The target is a DUF2147 domain-containing protein from Hyphomicrobiales.

Target sequence: MTTTLSMGAGRTGLAALAALLILGAGPASADPAGQWTTPKARVKISDCGGGLCATVIALNEPNDADGQPKVDRNNPDKAKQNRPIIGLSILTGMKPSGDQWLGRIYNPEDGRTYKAYVTEQGGALKVQGCALGGLVCKTQVWKRG

Starting antibody Fv, numbered sequentially along each chain: VH: QVQLQQSGADLVRPGASVKLSCTASGFTITGYEMHWVKQRPEQGLEWIGRIRPSSGATKYAPKFQDKATLTADTSSNTAYLQLSSLTSEDTAVYYCGRSDRAISWGQGTTLTVSS VL: DIVMTQSQKLMSTSVGDRVSITCKASQIIGILVAWYQQKPGQSPKPLIYLASSRHTGVPDRFTGSGSGTDFTLTINNVQSDDLADYFCLQDFDDPLTFGAGTKLELK

Folding the sequences together gives this model.
């Protein structure tokens, strides 16, 4: 009978116990490393240069209209315009800052890099890229796996 | 410049435990995952596990779950591999490595378990 | 566990040749493959990560290719210094696993 009362109710007391177990536990809650699915890609977050990077490991649409692998054609550096999007680190320099990670996110569609704010919540990763000192932001949700 | 200096060769008896060290210079281990592998001529390279020193989080290959313990001392910038209940099967070269895009390894520690 | 198979244990070559060393994964792993070089008495040295990206300081005569399950390390214009063991590593899923290696030697 004791377990039934604890399990079936979803009360604040049980939620507090569950929250304590979650808070005391997992390396996953403290570390965004691993594989993630984005709206257009799958990425792997791993160590790079003393921080974390998200590297594109697959694309939903890997080829352009000509049947060739998509490349970083809008990069402002001409020497980088023929590099493939698969293998590219789009999120770089992520380091802990409070309960989030701060870094830079590169958008191959416009060739620009934005300040990134990354937060892990409930098995999802909220990735926010901001310009104009934080006045204009766009957010993506990445799902683990 | 960036280096992993591993502890020297060790000769130990079966049943004992040993703690192998891996000291970093040119970087701070709290910024990276650290990995350990075992190498024997006939079995090749086997991944033992990894540790993230900033949180202490570990992951082990199943075959090493009851054999190996990974720890880190951030004040001395050193990662450790402890091996327990040593047998002749633990005779190998052990490498520690830093994950930074690729894993870069230290020079290795030769462990010989002999009765 | 993901098995990484290097079907050639030994390959003989001559200085100046082009050599291709292969590695096959037992399941689809995307591009999450690295390649290592190891000489006798030395630790493994990283050559390639993410299937095709060269590690810092690796000459451009080393190239990696492939995705999915089939991966290739190609050494163009083989030098005597390139005679070593070569193995792949997958980091798609735990435990990380290595190929058994391909030894490259002179004819």
């Amino acid at each position: 009978m004791t377990t039934t009362l604890s399990m079936g109710a979803g009360r604040t007391g049980l939620a507090a116990l569950a929250a304590l177990l979650i808070l005391g536990a997992g390396p996953a809650s403290a570390d965004p490393a691993g594989q993630w699915t984005t709206p257009k890609a799958r990425v792997k977050i791993s160590d790079c240069g003393g921080g974390l990077c998200a590297t594109v490991i697959a694309l939903n649409e890997p080829n352009d209209a000509d049947g060739q692998p998509k490349v970083d054609r809008n990069n402002p550096d001409k020497a980088k315009q023929n590099r493939p999007i698969i293998g590219l680190s789009i999120l770089t320099g992520m380091k802990p800052s409070g309960d989030q990670w701060l870094g830079r996110i590169y958008n191959p569609e416009d060739g620009r890099t934005y300040k990134a704010y990354v937060t892990e919540q409930g098995g999802a990763l909220k990735v926010q890229g901001c310009a104009l000192g934080g006045l204009v932001c766009k957010t993506q949700v990445w799902k683990r796996g | 410049q960036v280096q992993l200096q591993q502890s020297g060769a060790d000769l130990v008896r079966p049943g004992a435990s040993v703690k192998l060290s891996c000291t970093a210079s040119g970087f701070t281990i709290t910024g990276y995952e650290m990995h350990w592998v075992k190498q024997r001529p006939e079995q090749g390279l086997e991944w033992i596990g990894r540790i993230r020193p900033s949180s202490g989080a570990t992951k082990y290959a199943p075959k090493f779950q009851d054999k190996a313990t990974l720890t880190a001392d951030t004040s001395s910038n050193t990662a450790y591999l402890q091996l327990s209940s040593l047998t002749s099967e633990d005779t190998a070269v052990y490498y520690c490595g830093r994950s930074d895009r690729a894993i870069s390894w230290g020079q290795g520690t030769t462990l010989t378990v002999s009765s | 566990d993901i098995v990484m198979t290097q079907s050639q244990k030994l390959m003989s070559t001559s200085v100046g040749d082009r050599v291709s060393i292969t590695c096959k994964a037992s399941q689809i792993i995307g591009i999450l493959v690295a390649w290592y070089q190891q000489k006798p008495g030395q630790s493994p040295k990283p050559l390639i990560y993410l299937a095709s990206s060269r590690h810092t300081g690796v000459p451009d005569r080393f190239t990696g290719s492939g995705s999915g399950t089939d991966f290739t390390l190609t050494i163009n214009n083989v030098q005597s210094d390139d005679l070593a063991d070569y193995f792949c590593l997958q980091d798609f899923d735990d435990p990380l696993t290595f190929g058994a290696g391909t030894k490259l030697e002179l004819k």

Every structure described here, like every gain, loss or lack of change in binding, is a computational estimate and has not been measured.

Q: What does heavy-chain S99E, in CDR-H3, do to the starting design?

A: It is predicted to diminish binding sharply. The serine only grazes target D47, and with glutamate the antibody has no reliably modelled placement on the target. A likely reason is repulsion, since the edit brings a longer, negatively charged side chain next to an aspartate. The starting design remains the template.

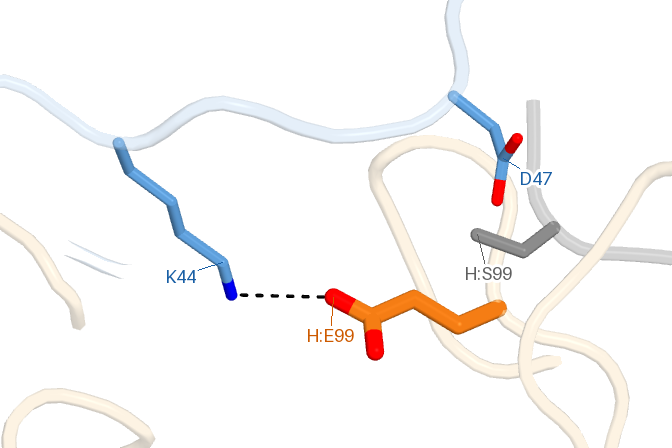
Heavy-chain S99E is shown with target K44 and D47, with the old side chain in gray, the new one in orange and target residues in blue. Dashes in these pictures mark polar contacts in a single prediction; the description keeps to bonds found in a majority of the models.

Q: How does a candidate with light-chain F92S, in CDR-L3, compare?

A: The edit is computed to be favorable, and this candidate becomes the template. Phenylalanine lies against target Q35 and also forms a backbone hydrogen bond to it. Serine keeps that bond but gives up the packing, and light-chain L50 loosens its contact with target T55. The aromatic ring is evidently dispensable, although these contacts do not explain the gain.

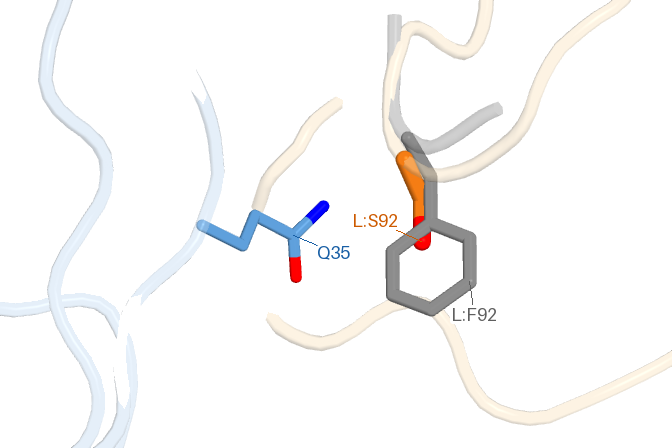
Light-chain F92S is shown beside target Q35.

Q: What happens when heavy-chain D100E in CDR-H3 is paired with light-chain L32I in CDR-L1?

A: Together they are computed to be strongly unfavorable, and neither is kept. In the template, heavy-chain D100 rests against target C48 and hydrogen-bonds to the backbone of target G49, while light-chain L32 meets target K44 and I57. The candidate yields no dependable model of the complex. Both edits are conservative, one lengthening an acid and the other moving a branch point, so shape may matter, but their effects cannot be separated.

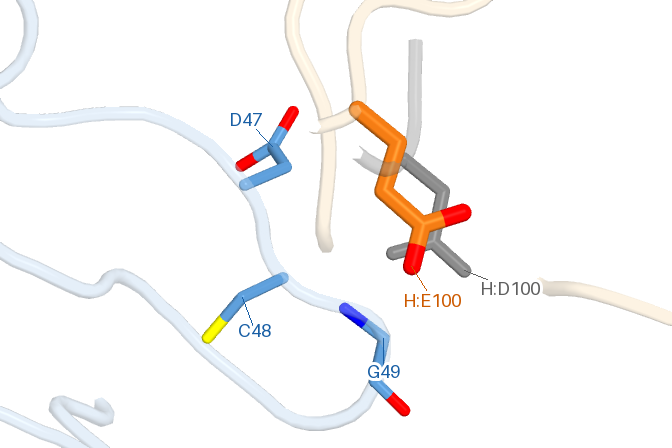
Heavy-chain D100E is shown with target D47, C48 and G49.

Q: What about heavy-chain D100Q alone?

A: This edit is predicted to diminish binding greatly, so the template stands. Whereas aspartate fits against target C48 and bonds to the G49 backbone, glutamine leaves the binding arrangement uncertain. It is both longer and uncharged, which suggests that a short carboxylate suits this spot where a target strand gives way to a loop.

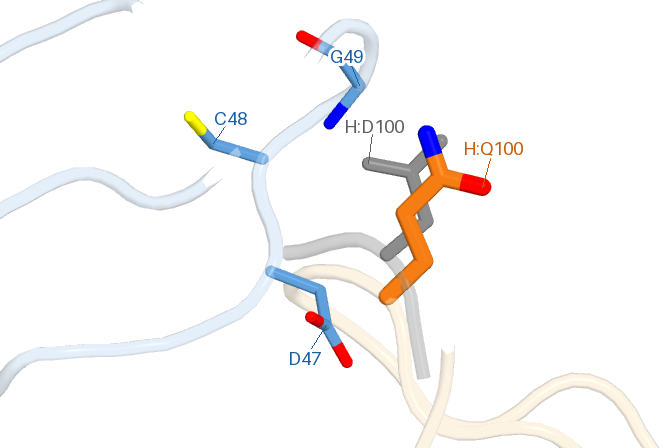
Heavy-chain D100Q appears alongside target D47, C48 and G49.

Q: How does heavy-chain R101S, at the next CDR-H3 position, fare?

A: It is computed to be highly unfavorable and is dropped. The hydrogen bond between this residue's backbone and that of target D47 survives, but the packing against target C48 disappears, as does that of heavy-chain R52 against target D31. Arginine's long side chain probably supplies a contact surface that serine is too small to replace.

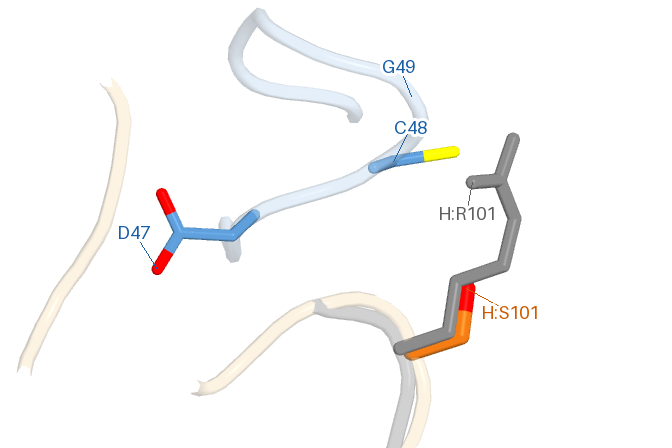
Heavy-chain R101S is shown near target D47, C48 and G49.

Q: What is the effect of heavy-chain E33W, in CDR-H1?

A: Tryptophan is predicted to diminish binding, so the template keeps its glutamate. That glutamate sits near the like charges of target D31 and D47 and makes a backbone hydrogen bond to D47. Tryptophan removes the charge and retains the bond, but heavy-chain R52 no longer packs against target D31. The bulky ring may disturb that arginine enough to outweigh any relief from repulsion.

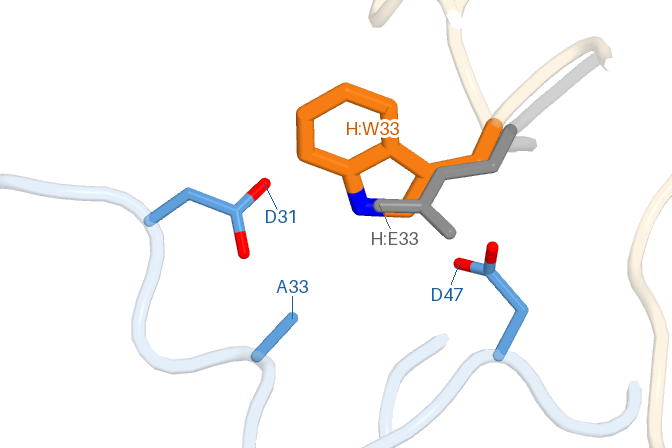
Heavy-chain E33W is shown with target D31, A33 and D47.

Q: What follows from heavy-chain G31L/S99N, which alters CDR-H1 and CDR-H3?

A: The pair is predicted to boost binding, and both edits enter the template. Previously, heavy-chain G31 only brushes target D47 and G50, and heavy-chain S99 scarcely reaches D47. Now the leucine packs against G50 in a target loop, and the asparagine hydrogen-bonds to D47. A neutral amide can donate a hydrogen bond to this acid without the repulsion expected of glutamate. Either new contact could contribute, and this candidate does not show which matters more.

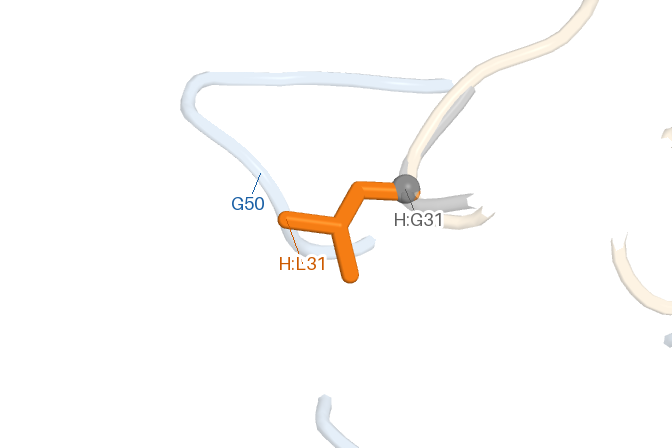
Heavy-chain G31L is shown next to target G50.

Q: How does the template respond to heavy-chain R52Y, in CDR-H2?

A: The edit is computed to be very unfavorable and is discarded. Arginine forms salt bridges with both target D31 and D47, and the tyrosine candidate cannot be placed on the target with confidence. Tyrosine offers bulk and a hydroxyl group but no positive charge, which is probably what this acidic patch needs.

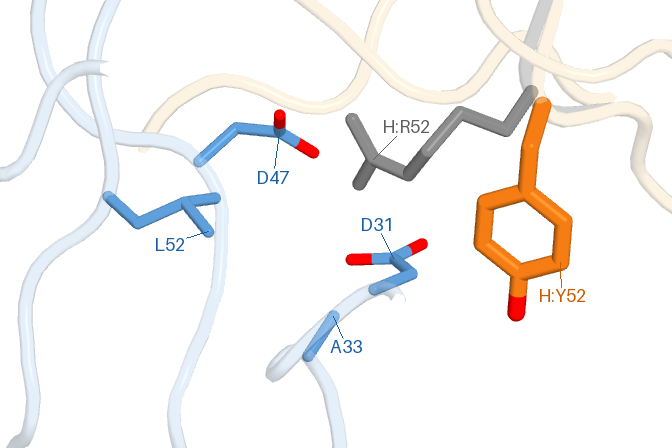
Heavy-chain R52Y is laid onto the earlier design's pose, with target D31, A33, D47 and L52 drawn.

Q: What comes of combining heavy-chain D100A with light-chain L50H, in CDR-L2?

A: The combination is predicted to diminish binding severely, leaving the template as it is. No trustworthy bound structure emerges. Alanine lacks the carboxylate that lets heavy-chain D100 bond to the target G49 backbone, while histidine replaces a leucine that only skims target T55 in this template. The D100Q result makes the missing aspartate a plausible cause, but the histidine may also contribute.

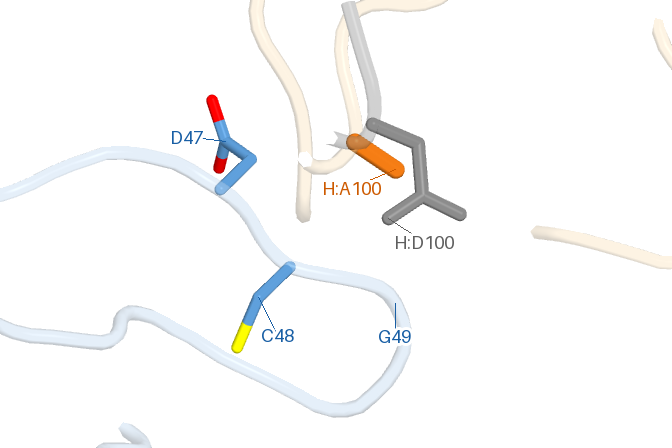
Heavy-chain D100A is shown with target D47, C48 and G49.

Q: Where does light-chain I29V, in CDR-L1, leave the design?

A: Predicted binding is essentially unchanged, and the edit is not carried forward. Neither isoleucine nor valine makes a lasting contact with the target, so removing one carbon here probably has little bearing on the interface.

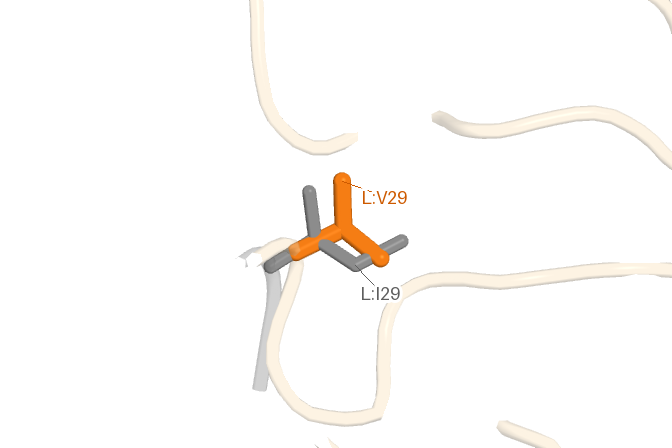
Light-chain I29V is shown with no target residue close enough to be drawn.

Q: What does light-chain G30L do, one position along the same loop?

A: It is predicted to boost binding and joins the template. Glycine has no persistent contact with the target, whereas leucine settles against target I57 and A58. These nonpolar strand residues suit an aliphatic side chain, and light-chain I31 and L32 already touch I57. The gain plausibly comes from extending that hydrophobic cluster.

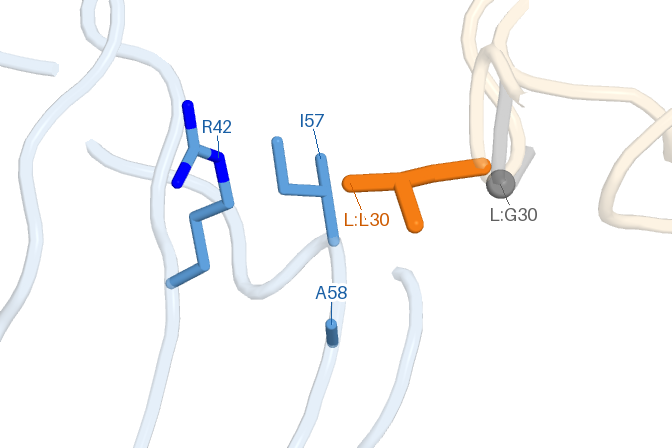
Light-chain G30L is shown with target R42, I57 and A58.

Q: How does heavy-chain N99L, in CDR-H3, compare with the template?

A: This edit is computed to be about neutral, so asparagine stays. Leucine trades the hydrogen bond to target D47 for packing against the same residue, and heavy-chain Y32 loses its packing on target D47 while gaining contact with G49. The asparagine's hydrogen bond therefore seems replaceable, perhaps because the new packing compensates. Of the side chains tried here, only the negatively charged one is poorly tolerated.

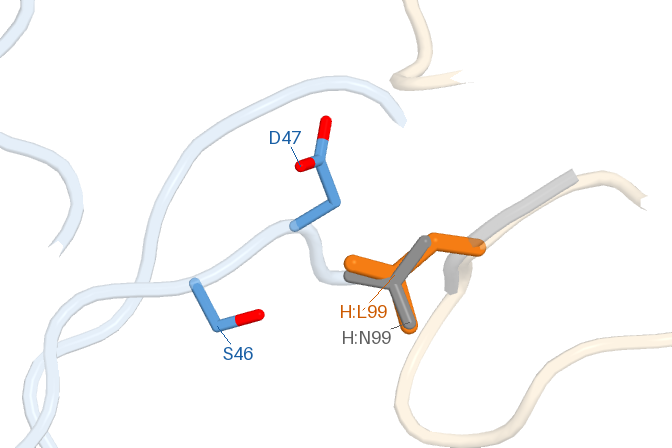
Heavy-chain N99L is shown beside target S46 and D47.

Q: What is the outcome of heavy-chain R52A together with light-chain L50F?

A: These edits are computed to be strongly unfavorable, and both are set aside. In the template, heavy-chain R52 bridges target D31 and D47, and light-chain L50 again lies against target T55. The candidate has no well-defined position on the target. Losing the salt bridges would fit the R52Y result, although the effect of the larger phenylalanine is not isolated.

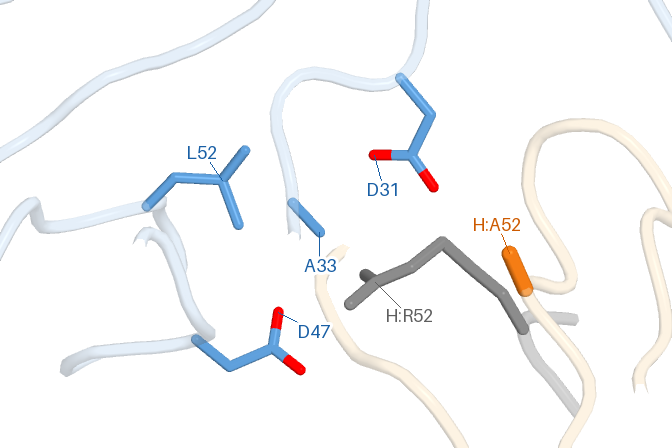
Heavy-chain R52A is shown with target D31, A33, D47 and L52.

Q: How does a candidate with heavy-chain D100H fare?

A: Histidine is predicted to diminish binding by a large margin and is not adopted. It still touches target C48 but lacks the aspartate's hydrogen bond to the G49 backbone. CDR-H1 is affected too, as heavy-chain L31 loses its packing on target G50. Heavy-chain Y32 gains contact with target G49 but gives up both its packing on D47 and its hydrogen bond to the G50 backbone. The aspartate may thus help to seat both antibody loops against this target loop.

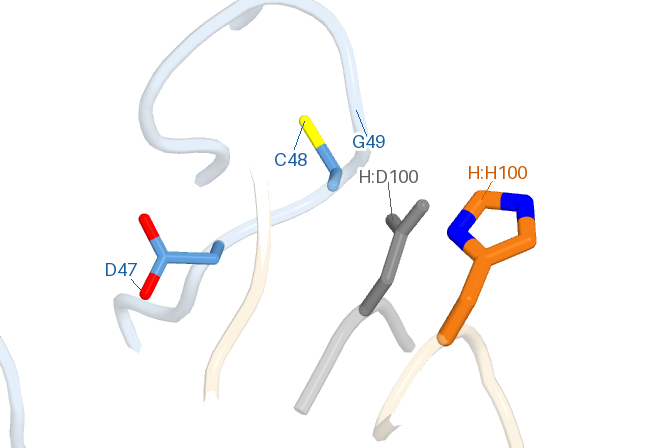
Heavy-chain D100H appears with target D47, C48 and G49.

The best design overall carries heavy-chain G31L/S99N and light-chain G30L/F92S. It is predicted to bind far better than the starting design, and its interface is modelled with confidence.

Final sequence: VH: QVQLQQSGADLVRPGASVKLSCTASGFTITLYEMHWVKQRPEQGLEWIGRIRPSSGATKYAPKFQDKATLTADTSSNTAYLQLSSLTSEDTAVYYCGRNDRAISWGQGTTLTVSS VL: DIVMTQSQKLMSTSVGDRVSITCKASQIILILVAWYQQKPGQSPKPLIYLASSRHTGVPDRFTGSGSGTDFTLTINNVQSDDLADYFCLQDSDDPLTFGAGTKLELK

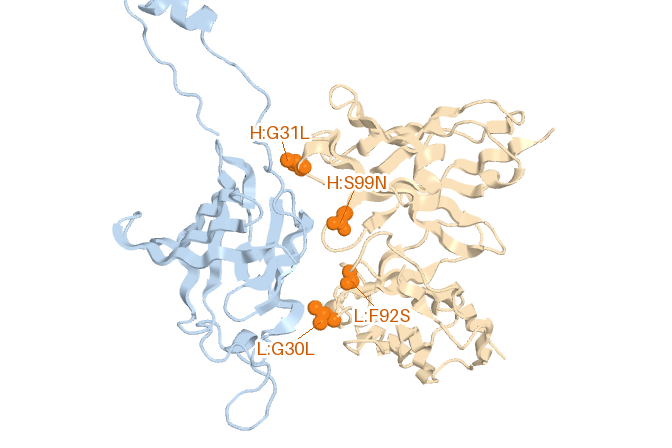
The whole final complex is shown with the target in pale blue, the antibody in pale orange and the side chains that differ from the start as orange spheres.

The predictions favor a binder whose heavy chain grips the target from D47 to G50, along with nearby D31. They call for a positive side chain at heavy-chain R52 to bridge the two acids, a short carboxylate at heavy-chain D100 to meet the target G49 backbone, and a long side chain at heavy-chain R101 to cover target C48. Heavy-chain Y32 adds packing and a hydrogen bond, though no alternative is tested. Leucine at heavy-chain position 31 works alongside an uncharged asparagine or leucine at position 99.

On the light chain, the predictions favor aliphatic side chains at L30, I31 and L32, facing the nonpolar patch of target I57, A58 and I86. Light-chain D91, never edited, keeps a salt bridge to target K44. At light-chain position 92, a small serine is preferred to phenylalanine and preserves the backbone bond to target Q35.

The edits they argue against are an acid at heavy-chain position 99, removal of the charge at heavy-chain R52, replacement of heavy-chain D100 even by a similar residue, trimming heavy-chain R101 to serine, and a bulky tryptophan in place of heavy-chain E33.